# Editing a minibinder against NADH ubiquinone oxidoreductase

The target was NADH ubiquinone oxidoreductase from Rhodobacterales.

Target sequence: MRVILPLLLSLAMSGPARPDPVPLDYDPPPLSAWSYVSDQVMGGVSEGGAAVDGDHLRLSGEVSTANRGGFIQTRVRLARRFPAGAAGLVIRVRGNGERYFVHLRTTGTVLPWQYYQAGFEAGTDWQVLRLPFTAFRPSGALLRAAPRPGTVTSVGFVAFGRDHRADLEAVWLGLYAEPDR

Starting binder sequence: GDEIIEAVTLLLKIIRAEKLNEEPNPATEQQERYISTLERALKKFKKDPNDKKARRILEKAKTFYKLVLKVIADQ

None of these binders was made or assayed; all structures and binding effects are predictions.

## Step 1: I14W+E18W+K19L+L20S

For predicted binding to the target, I14W+E18W+K19L+L20S was highly detrimental. In the starting binder, Ile14 and Glu18 lay against target Leu142, Glu18 hydrogen-bonded to target Trp113 and Gln114, Lys19 paired backbones with target Ala141, and Leu20 touched Trp113. The variant could not be placed reliably on the target. The tryptophans may have crowded this patch, but no single edit could be blamed. The starting design was kept.

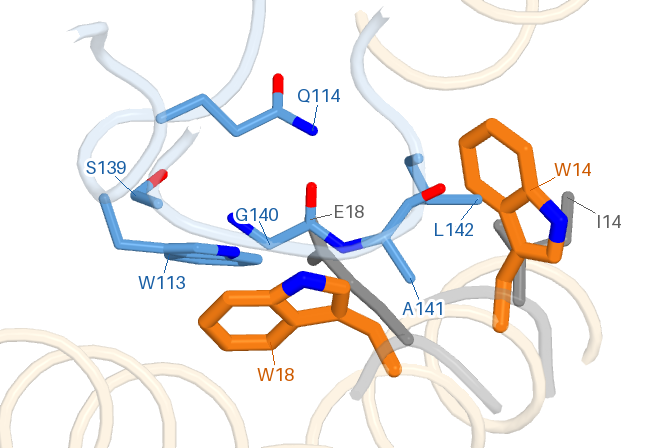
E18W and I14W overlaid on the starting pose, with old side chains gray, new ones orange, and target residues, including Trp113 and Leu142, blue. These views use one predicted model apiece and draw its polar contacts as dashes; the text goes by what most predictions agree on, which may be fewer bonds.

## Step 2: V71E

Carrying V71E, the binder was predicted to bind better than the starting design. In helix 3, Glu71 rested on target Gly108 just as valine had, so the local contacts did not explain the gain. Elsewhere, binder Glu18 traded its hydrogen bond to target Gln114 for one to the Leu142 backbone, and binder Asn21 bonded to the backbone of target Pro138. V71E was carried forward.

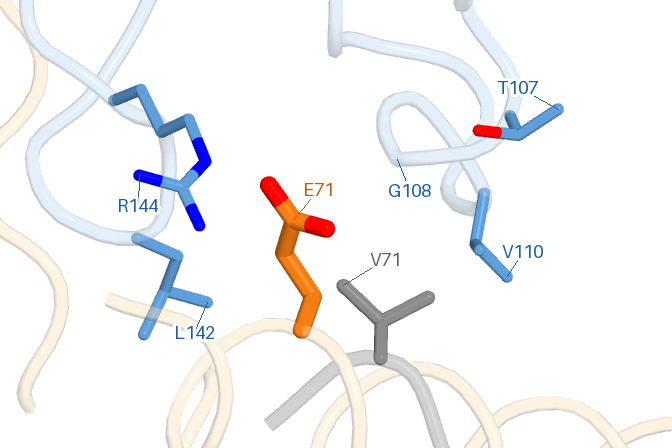
V71E beside target Gly108, Leu142 and Arg144.

## Step 3: L20D+E22D+Q30L+Q75N

Variant L20D+E22D+Q30L+Q75N was modelled as a weaker binder than the best design so far. Neither new aspartate held a steady contact, and the hydrogen bond from binder Glu22 to target Gln117 disappeared. In helix 2, Leu30 kept glutamine's contacts with target Met42 and Trp113. The shorter Asn75 bonded to target Arg144 instead of the Leu142 backbone, and helix 1 lost its bonds to the backbone of target Ala141 and Leu142. A looser hold on that loop may have been the cost.

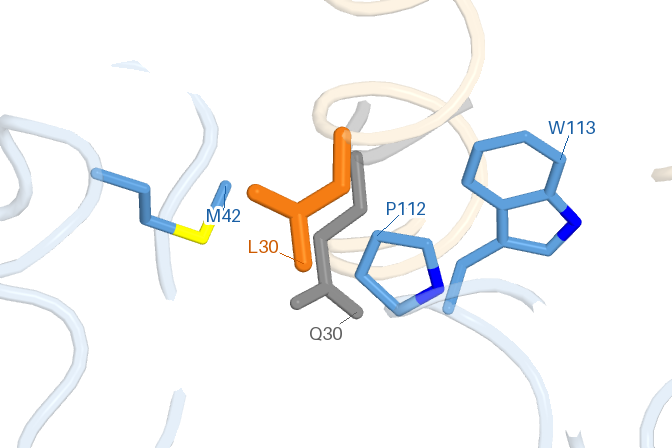
Q30L against target Met42, Pro112 and Trp113.

## Step 4: I14L+K19M+E29Q+F64N

In terms of computed binding, I14L+K19M+E29Q+F64N was highly beneficial. Binder Leu14 stayed on target Leu142, while Met19 gave up the backbone bond to target Ala141. In helix 2, Gln29 exchanged a salt bridge with target Arg68 for a hydrogen bond to the Asn67 backbone; an amide can donate such a bond, whereas a carboxylate cannot. In helix 3, the smaller Asn64 kept target Val110 but let go of Leu111.

Binder Tyr34 and Val68 now reached target Pro112 and Leu142, respectively, and binder Glu71 hydrogen-bonded to target Tyr116. Removing the phenyl ring perhaps let the helices settle closer, although no edit was isolated. All four were carried forward.

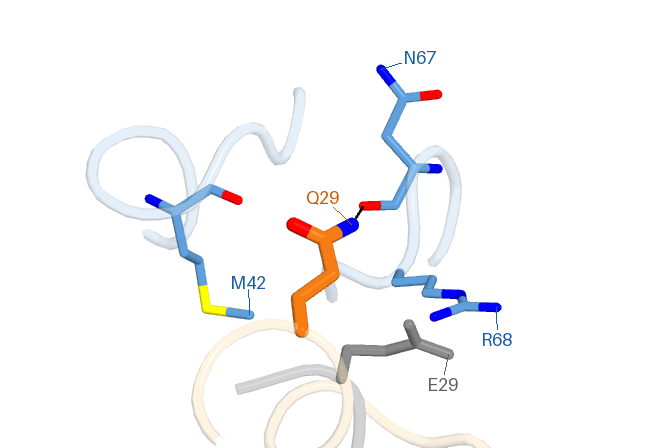
E29Q near target Met42, Asn67 and Arg68.

## Step 5: N64W

With N64W, the binder was expected to bind far worse than the best design so far. Asparagine had touched target Val110; tryptophan lay on Leu111 and Pro112 instead. Binder Ile15 lost target Leu111, and binder Tyr34 lost target Pro112. The large ring seemed to take over surface that the other helices had already covered well.

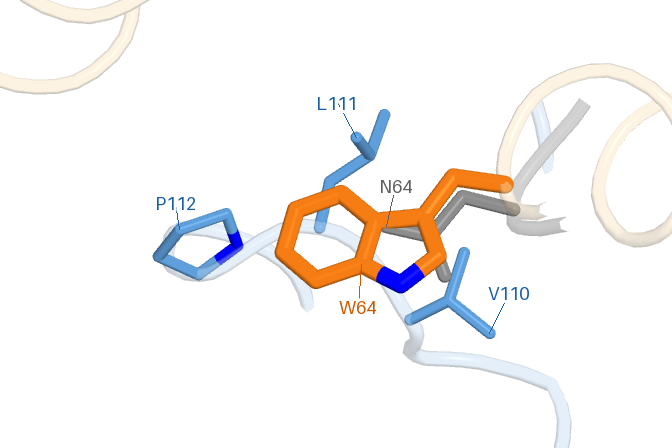
N64W beside target Val110, Leu111 and Pro112.

## Step 6: I15Y

Variant I15Y behaved in the predictions as a severely compromised binder. In helix 1, tyrosine kept isoleucine's contacts with target Leu111 and Trp113 and added Leu142. Despite some gains elsewhere, binder Glu18 lost its hydrogen bond to Trp113, and binder Gln29 and Glu32 lost their polar links to target Asn67 and Arg68. The added bulk probably shifted the binder enough to break them.

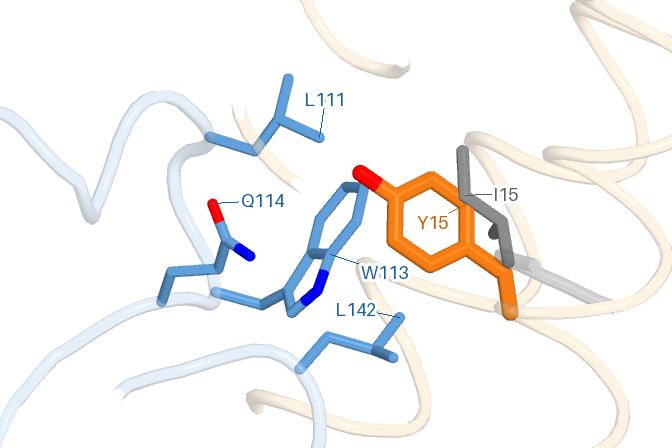
I15Y among target Leu111, Trp113, Gln114 and Leu142.

## Step 7: E71F

As far as modelled binding went, E71F was strongly detrimental. Binder Glu71 had lain against target Gly108, Leu143 and Arg144 while hydrogen-bonding to Tyr116. Phenylalanine touched target Thr107, Gly108 and Arg144, but lost Leu143 and had no polar group to offer the tyrosine hydroxyl. The site appeared to prefer a flexible acceptor to a rigid ring.

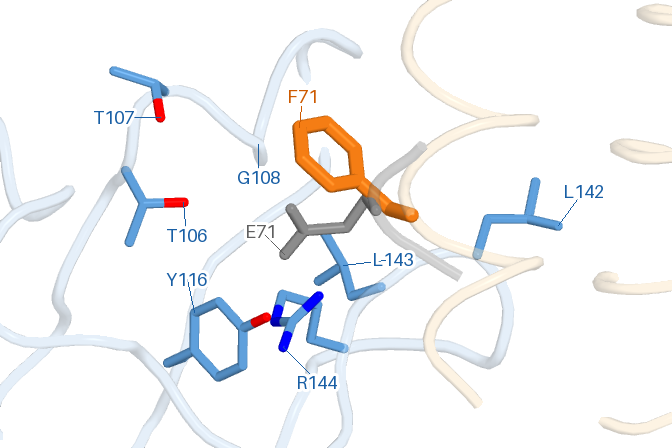
E71F with target Thr107, Gly108, Tyr116, Leu143 and Arg144.

## Step 8: E71V

Carrying the reversion E71V, the binder was computed to bind worse than the best design so far. Valine still touched target Gly108 and Leu143, but the Tyr116 hydrogen bond and the Arg144 contact were gone. This supported a role for glutamate's reach and polar tip. The penalty was milder than with phenylalanine, possibly because valine added no bulk.

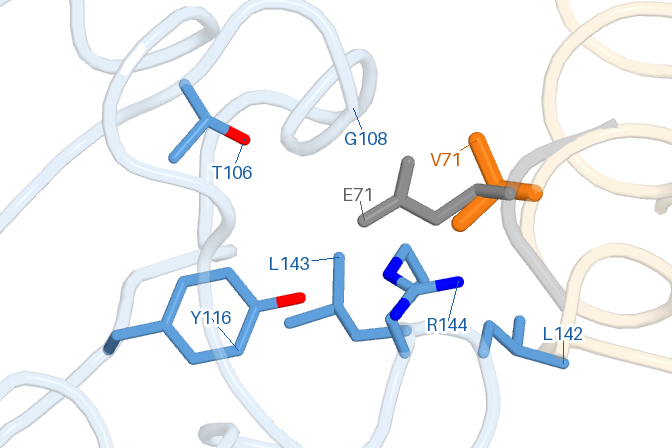
E71V near target Gly108, Tyr116, Leu143 and Arg144.

## Step 9: Q31L

Variant Q31L was predicted to be a much poorer binder. At this helix 2 position, both glutamine and leucine leaned on target Trp113. Binder Pro26 gained target Phe71, but binder Glu18 again lost its hydrogen bond to Trp113. Glutamine may have helped hold the indole in place for that bond, though the contacts explained so large a drop only in part.

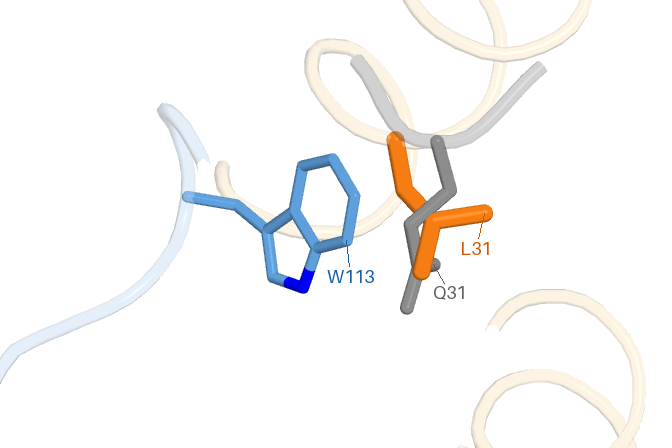
Q31L beside target Trp113.

## Step 10: E18T+P26V+Q30R+L67S

For expected affinity, E18T+P26V+Q30R+L67S was detrimental. The short Thr18 touched target Ala141 and Leu142 without glutamate's hydrogen bonds to Trp113 and the Ala141 backbone, and binder Leu14 slipped off Leu142. Binder Val26 kept target Gly69 and Phe160, Ser67 kept target Val110, and Arg30 added a bond to the backbone of target Pro112. The helix 1 losses offered a plausible cause, but the edits were not separated.

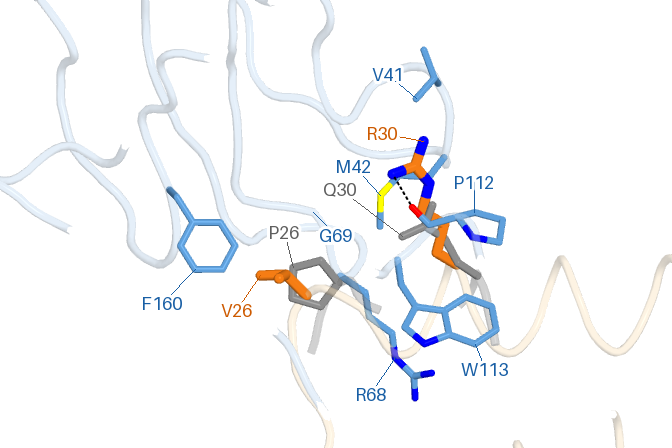
Q30R and P26V with target Met42, Gly69, Pro112, Trp113 and Phe160.

## Step 11: L67V

With L67V, the binder was modelled as binding better than the best design so far. Leucine had touched target Val110, and valine touched Gly108 as well. At the binder's end, Gln75 gained a hydrogen bond to the backbone of target Ala141 and a contact with Leu143. A shorter, still hydrophobic side chain may have let helix 3 lie closer to these loops. L67V was carried forward.

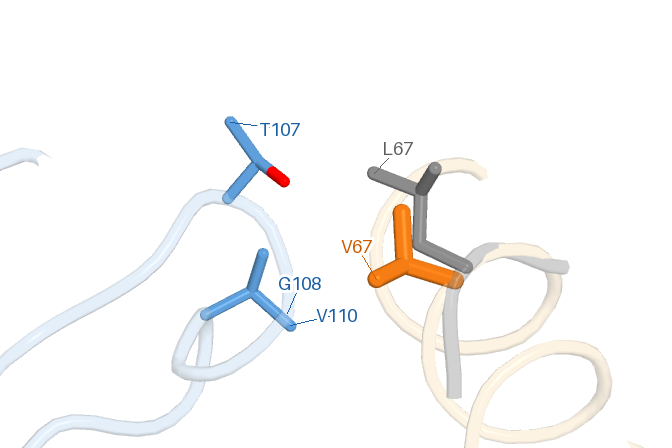
L67V beside target Thr107, Gly108 and Val110.

## Step 12: I15M+E32I+E71Y+Q75A

Variant I15M+E32I+E71Y+Q75A came out of the computation as a badly compromised binder. The edits replaced Ile15, which had rested on target Leu111 and Trp113, and removed the charge paired with target Arg68. They also replaced Glu71 and Gln75, which between them had bonded to target Tyr116 and the backbone of Ala141, Leu143 and Arg144. No trustworthy bound arrangement emerged, so the loss of polar anchors remained only a likely explanation.

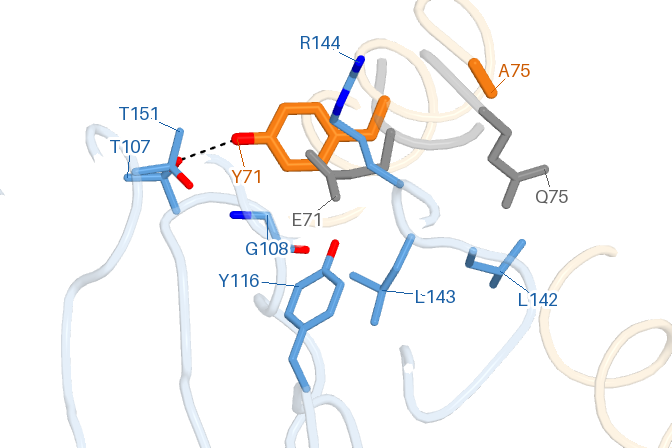
E71Y and Q75A with target Gly108, Tyr116, Leu143 and Arg144.

## Step 13: E32Y

As far as predicted binding went, E32Y was neutral. In helix 2, Glu32 had formed a salt bridge with target Arg68, whereas tyrosine found no lasting contact. The bridge apparently added little, as is common when water competes for both charges. The edit was not kept.

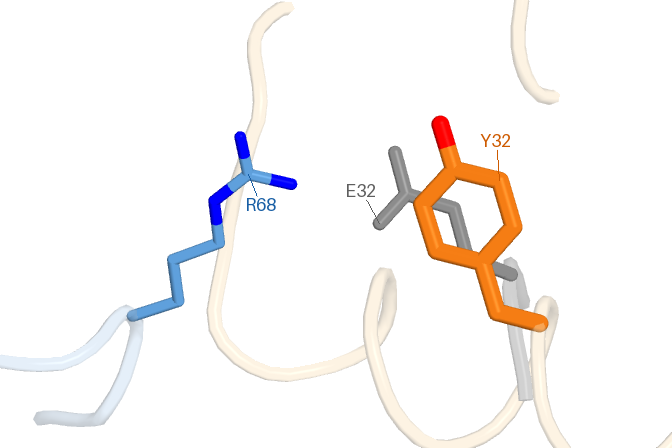
E32Y and target Arg68.

## Step 14: E18N+E22F+E71D+Q75R

Carrying E18N+E22F+E71D+Q75R, the binder was expected to bind worse than the best design so far. The shorter Asn18 lost the bonds to target Trp113 and Ala141. Asp71 kept its charge but no longer reached target Tyr116 or Gly108. Arg75 lost glutamine's bonds to the target backbone and only grazed Ala145 and the like-charged Arg144. Phe22 gained target Trp113, Ser139 and Gly140, and binder Gln29 made new hydrogen bonds, but together the losses seemed to outweigh these gains.

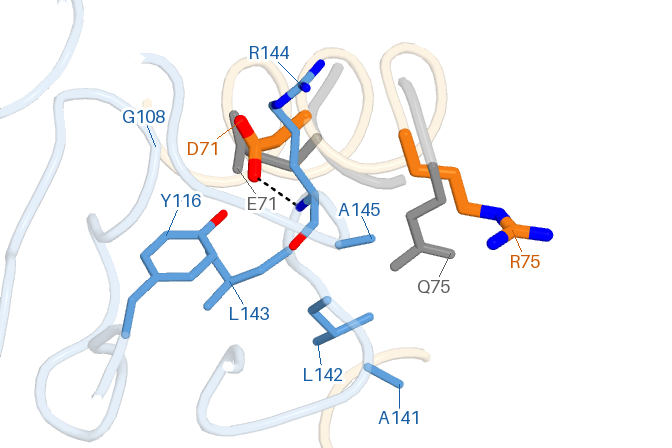
E71D and Q75R near target Tyr116, Ala141, Leu143, Arg144 and Ala145.

## Step 15: E22T

Variant E22T behaved in the predictions as a binder about equivalent to the best design so far. Glu22, in a binder loop, had only brushed target Ser139 and Gly140, and threonine made no consistent contact. There was apparently little to lose here, and Glu22 was retained.

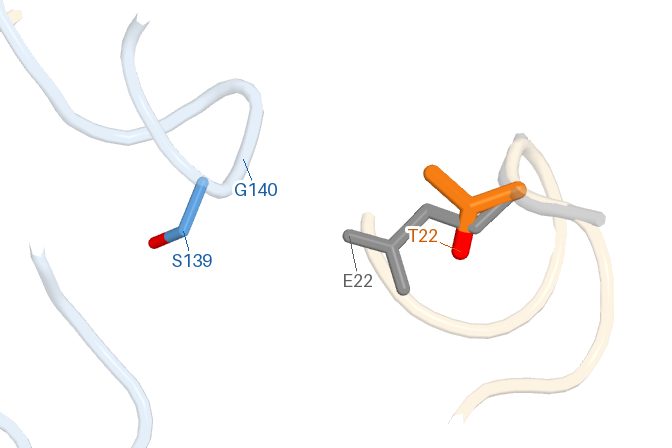
E22T near target Ser139 and Gly140.

## The final design and what the target wants

The best design overall came from step 11 and carried I14L+K19M+E29Q+F64N+L67V+V71E. It was predicted to bind far better than the start, with a confidently modelled interface.

Final sequence: GDEIIEAVTLLLKLIRAEMLNEEPNPATQQQERYISTLERALKKFKKDPNDKKARRILEKAKTNYKVVLKEIADQ

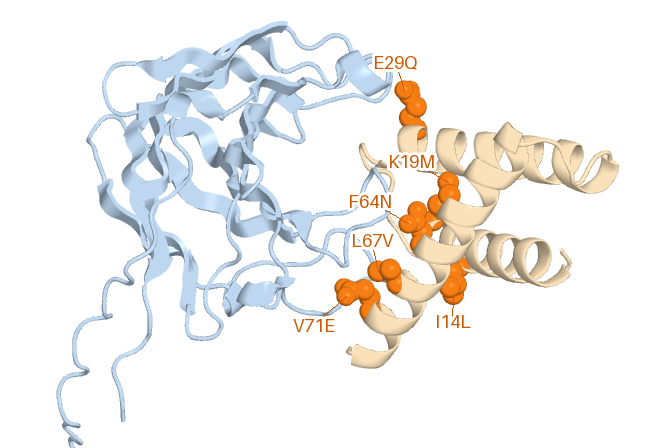
The final complex, with the target pale blue, the binder pale orange, and side chains that differ from the start as orange spheres.

The predictions favored close packing around target Val110, Leu111, Trp113 and Leu142, supplied by the binder's aliphatic Leu14, Ile15, Val67, Val68 and Ile72 together with Gln30, Gln31 and Tyr34. Modest size suited this surface: asparagine beat tryptophan at binder position 64, isoleucine beat tyrosine at 15, and valine beat leucine at 67. Position 31 preferred polar glutamine to leucine.

Around that patch, they favored polar side chains long enough to reach their partners. The evidence was firmest for binder Glu71, which bonded to target Tyr116. Binder Glu18, bonded to target Trp113, and binder Gln29 and Gln75, bonded to the backbone of target loops, also looked useful, although they were edited only in groups. Binder positions 22 and 32 tolerated the single edits tried. The changes to avoid, by these predictions, were large aromatic rings at 15, 64 and 71, hydrophobic replacements at 31 and 71, and probably shorter side chains at 18, 71 and 75.